The target was a DUF3303 domain-containing protein from Methanosarcinales, with the sequence: MLFMDIITWDPKDHNEMWKRFEKWEYPEGIKVIGEWSDLSSCRHIVLYEVENAESYAEGMYPWLDICRFDSFPVMESGDVAKFMAEHMGYNPVV

The starting binder was an antibody Fv, with the variable domains: VH: EVQLVQSGAEVKKPGESLKISCQAFGYYFADQSIEWIRQMPGQGLEWIGLIKPMNSRTNYNENFKGQATLSADKSSSTAYLQWSSLKASDTAMYFCARAGQENYLIIPRPYWGQGTMVTVSS VL: DVVMTQTPLSLPVTPGEPASISCTSGQSLVDSNGYNDLHWYLQKPGQSPKLLIYKGSKRLSGVPDRFSGSGSGTDFTLKISRVEAEDVGVYFCSQTYEFPFTFGQGTKLEIK

A model of the two together, with the target as the first chain:
Amino acid sequence: MLFMDIITWDPKDHNEMWKRFEKWEYPEGIKVIGEWSDLSSCRHIVLYEVENAESYAEGMYPWLDICRFDSFPVMESGDVAKFMAEHMGYNPVV
Amino acid sequence: EVQLVQSGAEVKKPGESLKISCQAFGYYFADQSIEWIRQMPGQGLEWIGLIKPMNSRTNYNENFKGQATLSADKSSSTAYLQWSSLKASDTAMYFCARAGQENYLIIPRPYWGQGTMVTVSS
Amino acid sequence: DVVMTQTPLSLPVTPGEPASISCTSGQSLVDSNGYNDLHWYLQKPGQSPKLLIYKGSKRLSGVPDRFSGSGSGTDFTLKISRVEAEDVGVYFCSQTYEFPFTFGQGTKLEIK
């Protein structure tokens, strides 16, 4: 299942966050597709696949003391349209 | 399961360059850092640096910055160590190693390649 | 750089007796989560190093329970309760608290 995490932290924790992140390794049940750091704020964005709930938690728990996670499932928009056509009986614009 | 396989031994002359490989098997290569460590004959371990294959982010030991270059090819699951202008003092066994995870913790270097012997002689 | 100092550098041991190796760091290795970023490796003759103990005291799965790690902050100890012939090799402590990562000089354990 594909997830996007928007990760934020307080500015006072900036140096600790980066020191920890430099040594960070993702759990084996997570496959990172891409990750981006916001140039203008204390925010990091990760697009990844995850195998199960345990691996999902393992990617998050070591950070809960200094970071907030806004984590949600995603699908490419083209695949959403295909899903809507197949399962909902709706076929807009095709 | 997880395995790191390094390229074979090399004999070099001072001033030549080196490129050795570390091919990864049995896991998602892009997510796990590869570290490089060397050991001069009869001596201890020296950390060269690490690379994160996903984004090619590197951290180098300052003593080797400008000499060592780390790279990774995600399509072949292979990490590389390049060394410019070898010296006789660069004669060593070169290891690659990978981080792991156990009990929700990052484990340093539970997986090591077999080592690549590099001999630099004039 | 964090300097790691091991003692002794050579450790002859009679089979069946205990062994103890000390590692001292130039600074505290306790990270912001409270873990000690100090680890122990064994390099057997002709082999790559193998991880034994991580985070100061945690034994890697598959490592015999005669190996134990203790200590915190700057002073750490690896103990072998009963040395066996297969334990021969060089033991290294290593820190992953900050870059560059560093190793102790190594302790050569030998059967006398």
């Amino acid at each position: 299942m594909l997830f996007m995490d928007i990760i934020t932290w307080d500015p006072k924790d900036h140096n600790e966050m980066w020191k920890r992140f430099e040594k960070w390794e993702y759990p084996e049940g997570i496959k990172v597709i891409g990750e981006w750091s916001d140039l203008s704020s204390c925010r990091h964005i990760v697009l990844y696949e995850v195998e199960n709930a345990e691996s999902y938690a393992e990617g998050m728990y070591p950070w809960l003391d200094i970071c907030r996670f806004d984590s949600f499932p995603v699908m490419e928009s083209g695949d959403v349209a295909k899903f809507m056509a197949e399962h909902m009986g709706y076929n807009p614009v095709v | 399961e997880v395995q790191l396989v390094q390229s074979g031994a090399e004999v070099k002359k001072p001033g030549e360059s080196l490129k050795i490989s570390c091919q990864a098997f049995g896991y998602y290569f892009a997510d796990q850092s590869i570290e490089w460590i060397r050991q001069m004959p009869g001596q201890g371990l020296e950390w060269i640096g690490l690379i994160k294959p996903m984004n090619s982010r590197t951290n180098y030991n300052e003593n080797f910055k400008g000499q060592a270059t780390l790279s990774a090819d995600k399509s072949s699951s292979t990490a590389y160590l390049q060394w410019s202008s070898l010296k006789a003092s660069d004669t060593a066994m070169y290891f690659c190693a990978r981080a792991g995870q156990e009990n929700y913790l990052i484990i340093p270097r539970p997986y090591w390649g077999q080592g690549t012997m590099v001999t630099v002689s004039s | 750089d964090v300097v790691m100092t091991q003692t002794p550098l050579s450790l002859p041991v009679t089979p069946g007796e205990p062994a103890s190796i000390s590692c001292t760091s130039g600074q505290s290795l306790v990270d912001s989560n409270g873990y000690n970023d100090l680890h122990w490796y064994l390099q057997k003759p002709g082999q790559s190093p193998k991880l034994l103990i991580y985070k100061g005291s945690k034994r890697l799965s598959g490592v015999p329970d005669r190996f134990s790690g203790s200590g915190s902050g700057t002073d750490f100890t690896l103990k072998i309760s009963r040395v066996e012939a297969e334990d021969v090799g060089v033991y290294f402590c290593s820190q992953t608290y900050e870059f560059p990562f560093t190793f102790g000089q190594g302790t050569k354990l030998e059967i006398k």

Numbering is sequential along each chain shown. The prefixes H: and L: mark the binder's heavy and light chains, and unprefixed residues belong to the target. All structures and binding effects described here were predicted rather than measured.

The site centred on a loop, W24 to E28, between a helix bearing E22 and K23 and a strand running from I30 to E35. A second helix, bearing E58 and P62, lay alongside. The heavy chain addressed mainly the loop and strand, while the light chain surrounded K23. Each step altered the best design so far, termed the template.

## Step 1: H:S33N and H:K52W

With H:S33N and H:K52W in place, the binder was predicted to fall far short of the template. H:S33 had hydrogen-bonded to E25, while H:K52 had formed a salt bridge with E25 and bonded to the W24 backbone. The variant could not be placed reliably, perhaps because a bulky, neutral indole cannot replace lysine beside a carboxylate.

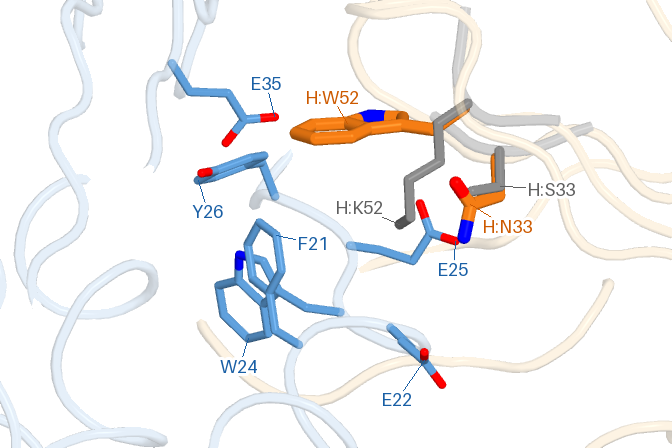
H:K52W and H:S33N overlaid on the template's pose near W24 and E25, with old side chains gray, new ones orange and target residues blue. Dashes in these pictures mark polar contacts in a single prediction; the text counts only contacts that most of the models share.

## Step 2: L:F99H

When L:F99H was assessed, the modelled binder performed like the template, which was retained. Phenylalanine had rested against E22 and K23. Histidine kept the E22 contact and added a hydrogen bond to it but lost K23, an apparently even exchange.

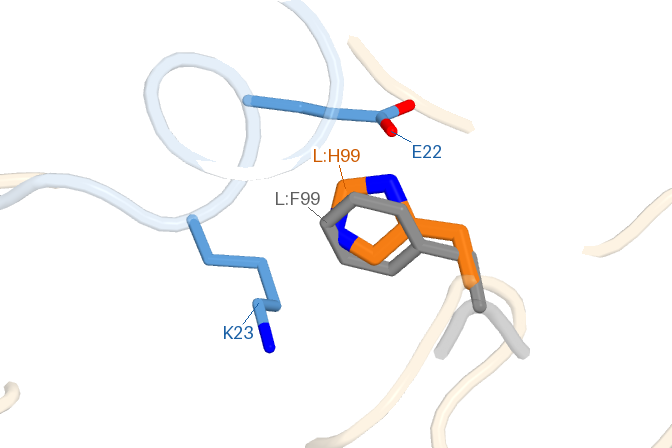
L:F99H beside E22 and K23.

## Step 3: H:N55M, L:T96S and L:F99R

Predicted engagement was greatly reduced by H:N55M, L:T96S and L:F99R, and the template stood. H:N55 had only grazed E35, whereas the L:T96 backbone and L:F99 ring had both held K23. Arginine may have repelled that lysine, but no dependable complex emerged to show it.

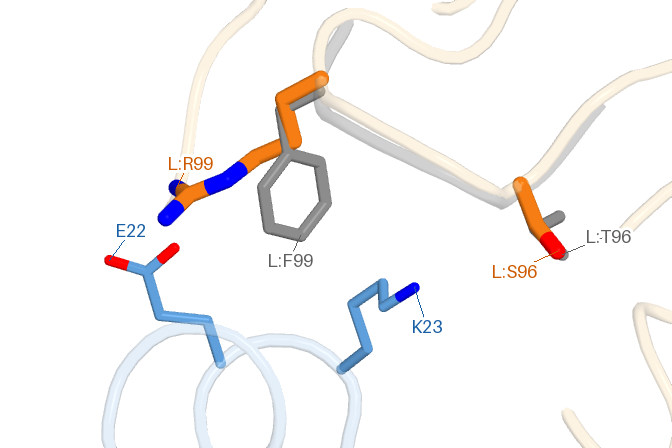
L:F99R and L:T96S superimposed on the template's pose, with E22 and K23.

## Step 4: H:R57S, H:R98S and L:D37S

For H:R57S, H:R98S and L:D37S, the computed consequence was much poorer binding, and none was kept. H:R57 had scarcely reached F21, but H:R98 and L:D37 had formed salt bridges with E28 and K23, respectively. Removing both charge pairs plausibly explained why the variant found no convincing binding mode.

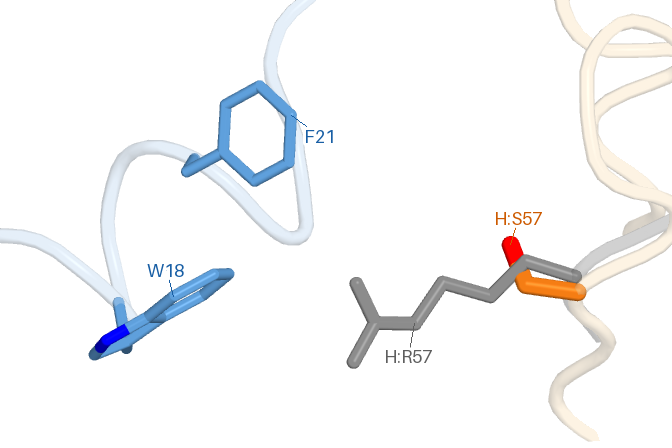
H:R57S near W18 and F21.

## Step 5: H:D31S, H:S33N and L:F101V

The predicted effect of H:D31S, H:S33N and L:F101V was negative, so the template was unchanged. H:S31 bonded to the backbone of I30 instead of V32 and gave up packing against Y26 and K31, while the smaller L:V101 no longer reached K23. H:N33 kept the backbone hydrogen bond to E25 but lacked the one made by the serine hydroxyl. H:K52 also lost its bonds to W24 and E25, and the acidic H:E35 came close to E25. A new bond from H:N59 to E22 apparently could not compensate.

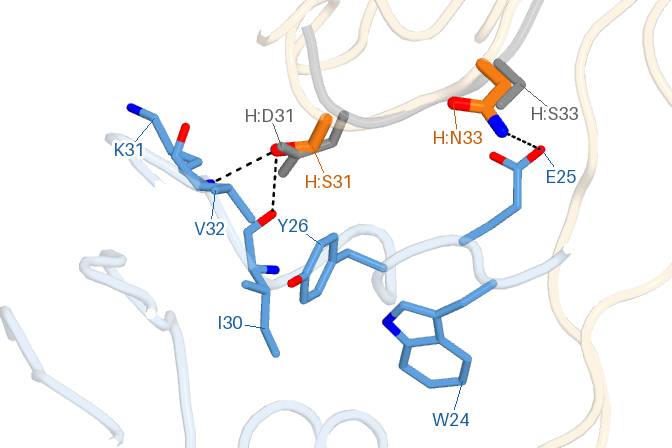
H:D31S and H:S33N with E25, Y26, I30 and V32.

## Step 6: H:S33D, H:M54L and H:Y104F

Expected binding strength for the H:S33D, H:M54L and H:Y104F variant was far below the template's, and it was discarded. The original residues had contacted E25, V32 and E58, respectively. Aspartate would set a negative charge against E25, a likely liability, although the variant's placement was too uncertain to confirm this.

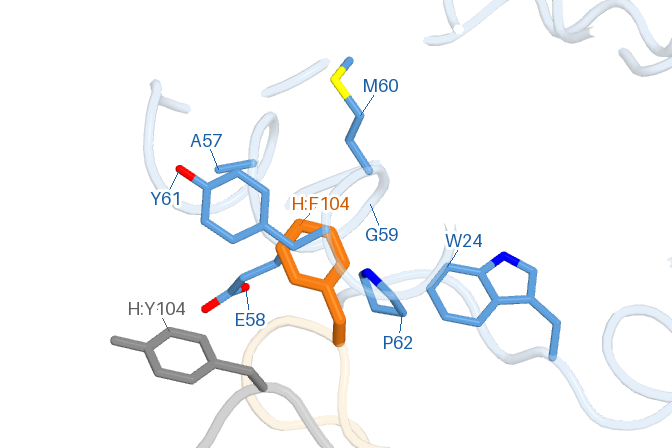
H:Y104F overlaid on the template's pose near A57, E58, Y61 and P62.

## Step 7: H:D31N, H:Y104H and H:I106F

With H:D31N, H:Y104H and H:I106F in place, the binder was predicted to match the template and did not replace it. H:N31 traded packing for hydrogen bonds to the P27 and I30 backbones, keeping the bond to V32. H:H104 bonded to E54 and E58, and H:N59 to E22. Against this, H:F106 lost contact with W24 and L:Y97 lost its bond to K19, so gains and losses seemed to cancel.

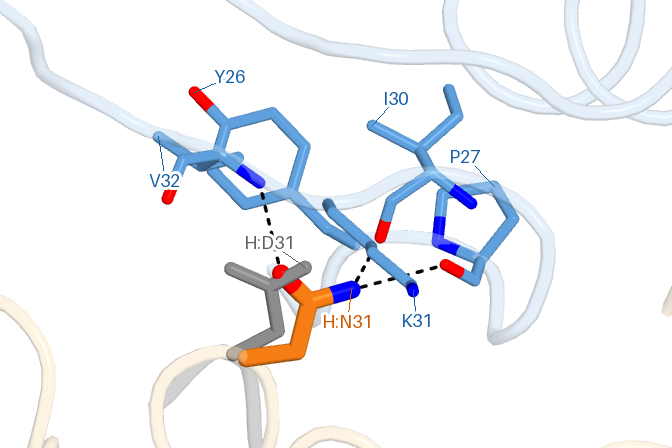
H:D31N among Y26, P27, I30, K31 and V32.

## Step 8: H:S33R, H:M54F and L:S32G

On assessment of H:S33R, H:M54F and L:S32G, the modelled binder badly underperformed the template and was set aside. The substitutions removed the hydroxyls that had bonded to E25 (H:S33) and to E16 and R20 (L:S32), and put a rigid ring beside V32. Arginine may have been too large despite complementing the charge of E25, but there was no reliable structure to inspect.

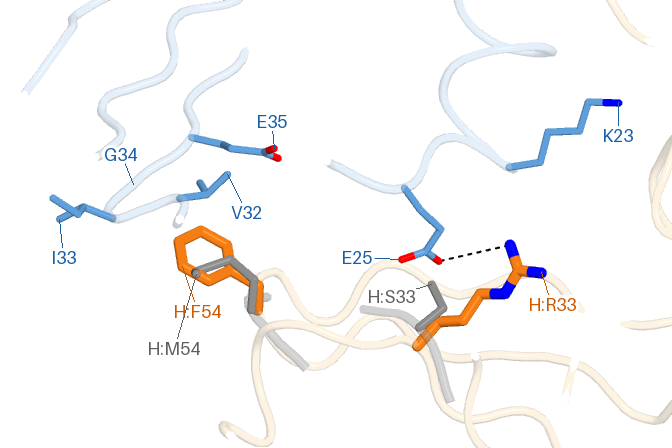
H:M54F and H:S33R with K23, E25 and V32 to E35.

## Step 9: H:M54L

H:M54L improved predicted engagement and entered the template. Methionine had lain against V32, whereas leucine touched both V32 and E35. Its branched, less flexible side chain probably fitted the strand better. This also suggested that the loss in step 6 arose from the accompanying substitutions.

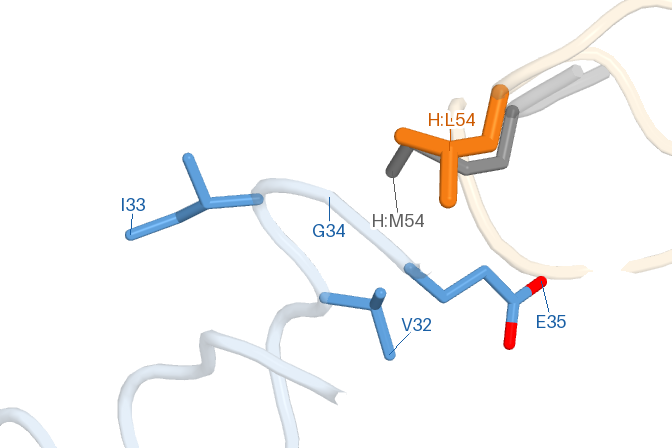
H:M54L beside V32, I33, G34 and E35.

## Step 10: H:G100S and L:N33H

For H:G100S and L:N33H, computed binding improved, and both were carried forward. H:S100 only brushed E28. L:H33 turned the asparagine's marginal contacts into packing against R20 and P62 and a hydrogen bond to the P62 backbone, its polar ring seemingly suited to spanning the two helices. Elsewhere, H:R57 settled against F21, H:Y104 met A57 and the H:N103 backbone bonded to E58, while H:Q101 lost its bond to the E28 backbone. The two substitutions' contributions could not be separated.

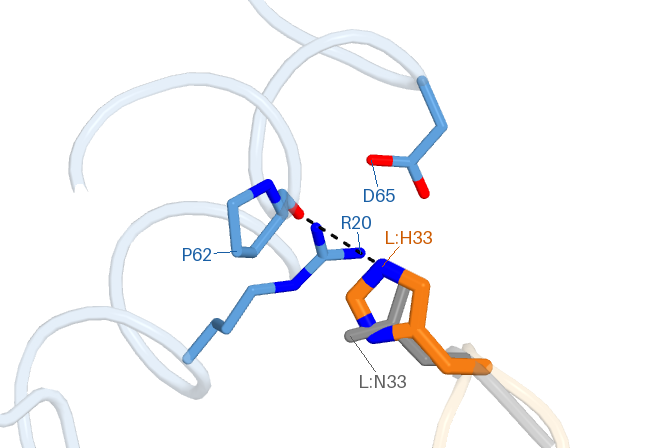
L:N33H with R20, P62 and D65.

## Step 11: H:Y28L, H:L54R and L:F99L

The predicted effect of H:Y28L, H:L54R and L:F99L was strongly negative, and all were dropped. H:L28 still touched K31 but could not reproduce tyrosine's hydrogen bond to the V32 backbone, and L:L99 lost K23. H:D31 no longer packed against Y26 or V32, nor H:R57 against F21. These losses apparently outweighed a new salt bridge from H:R54 to E35 and a bond from L:H33 to D65.

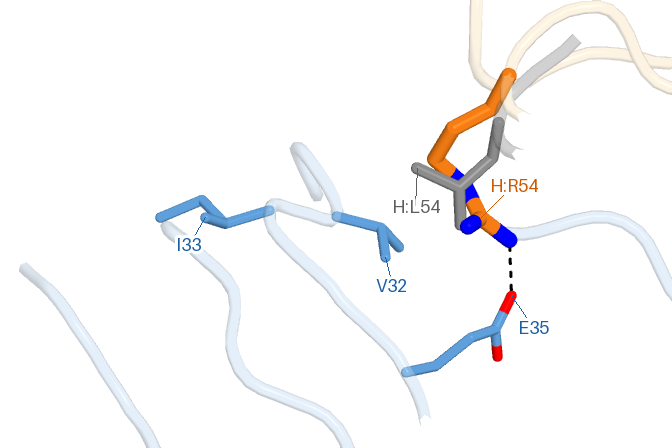
H:L54R near V32, I33 and E35.

## Step 12: H:R98N and H:Q101F

Expected binding strength for the H:R98N and H:Q101F variant was level with that of the template, which remained in use. H:N98 gave up the E28 salt bridge. H:F101 lost glutamine's bond to the E25 backbone but extended its packing from W24 and P27 to Y26 and E58, and H:N55 bonded to E35. The broader packing may have offset the lost charge pair.

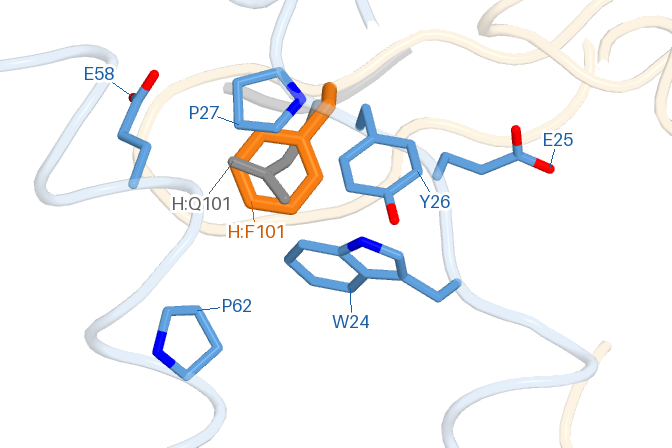
H:Q101F with W24 to P27, E58 and P62.

## Step 13: H:Q32D, H:S33V and H:S100N

With H:Q32D, H:S33V and H:S100N in place, the binder was predicted to do far worse than the template and was not kept. H:Q32 had bonded to the Y26 backbone and H:S33 to E25, with H:S100 just reaching E28. No trustworthy complex resulted, possibly because an acidic loop now faced an added negative charge and a valine with no hydroxyl to offer.

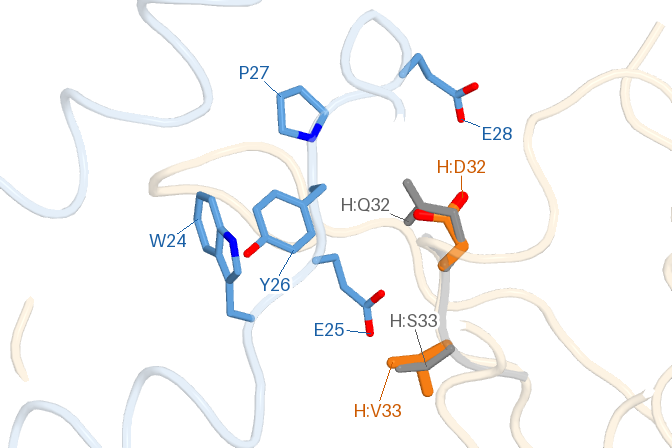
H:Q32D and H:S33V superimposed on the template's pose, beside W24 to E28.

## Step 14: H:Q32N, H:R57S and H:Q101L

When H:Q32N, H:R57S and H:Q101L were assessed, the modelled binder outperformed the template and replaced it. The shorter H:N32 kept the Y26 backbone bond and added one to E25, while H:L101 lay against W24, E25, P27 and E58. H:D31 gained a main-chain bond with Y26, and H:K52 bonded to the F21 and E22 backbones. A closer fit around the loop probably outweighed the packing lost between H:R57 and F21 and between H:D31 and V32.

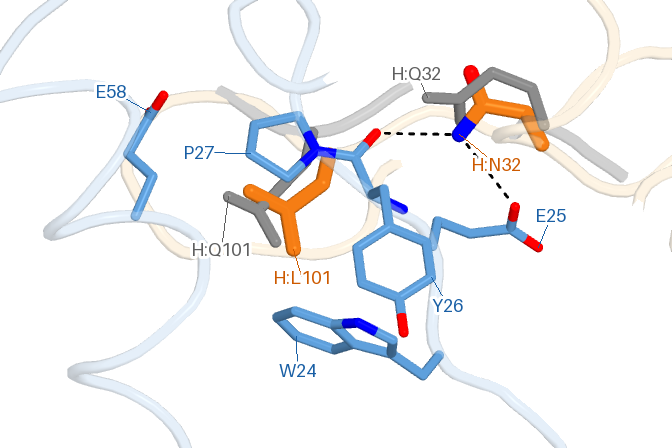
H:Q101L and H:Q32N with W24 to P27 and E58.

## Step 15: H:D31N, H:S57R and H:A99P

H:D31N, H:S57R and H:A99P together improved predicted engagement and were adopted. H:N31 kept the Y26 and V32 contacts and added bonds to the P27 and I30 backbones, consistent with an amide donating hydrogen bonds where a carboxylate cannot. The same bonds had brought no net gain in step 7, so any benefit probably depended on context. H:P99 rested against E25 as alanine had, perhaps stiffening its own loop, and H:R57 only skimmed E22. H:K52 exchanged its F21 and E22 backbone bonds for a salt bridge with E25, and H:N55 lost a bond to E35.

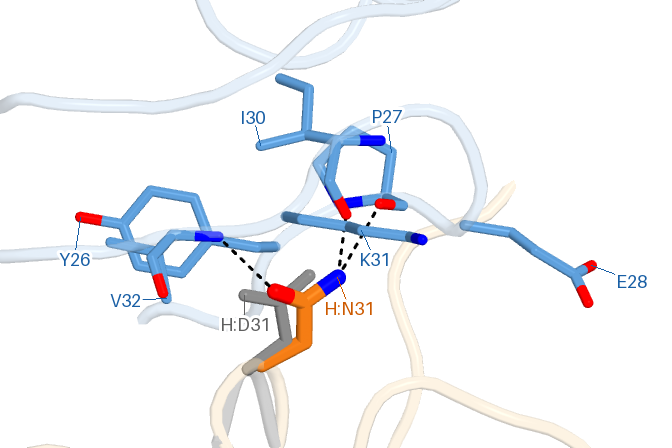
H:D31N beside Y26 to E28 and I30 to V32.

## The final design

Step 15 gave the best design overall, predicted to bind far better than the starting Fv and with a confidently modelled interface. It carried H:D31N, H:Q32N, H:M54L, H:A99P, H:G100S, H:Q101L and L:N33H.

Its sequence was: VH: EVQLVQSGAEVKKPGESLKISCQAFGYYFANNSIEWIRQMPGQGLEWIGLIKPLNSRTNYNENFKGQATLSADKSSSTAYLQWSSLKASDTAMYFCARPSLENYLIIPRPYWGQGTMVTVSS VL: DVVMTQTPLSLPVTPGEPASISCTSGQSLVDSHGYNDLHWYLQKPGQSPKLLIYKGSKRLSGVPDRFSGSGSGTDFTLKISRVEAEDVGVYFCSQTYEFPFTFGQGTKLEIK

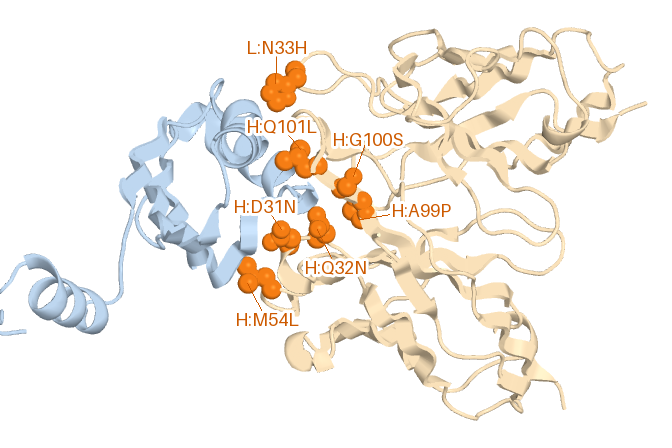
The whole final complex, with the target pale blue, the binder pale orange and side chains differing from the start as orange spheres.

The predictions favored a binder that surrounded E25 and the nearby exposed backbone with hydrogen-bond donors: compact polar side chains at H:N31, H:N32 and H:S33, a positive charge at H:K52 and a phenol at H:Y28. Aliphatic residues suited the adjoining surfaces, with H:L54 on the strand and H:P99, H:L101 and H:I106 on the loop. K23 was held by the acidic L:D37, the backbones of L:T96 and L:Y97, and the rings of L:F99 and L:F101. The helices were further engaged by the hydroxyl of L:S32, the polar ring of L:H33 and the aromatic H:Y104.

The predictions disfavored every variant that replaced H:S33, including those that added an acid near E25, and those that stripped the charge of L:D37 or the ring of L:F101 from K23. Those substitutions always came with others, so their individual costs remained inferences. Extra hydrogen bonds or salt bridges did not ensure a gain, and the favored designs extended their contacts while keeping both E25 and K23 enclosed.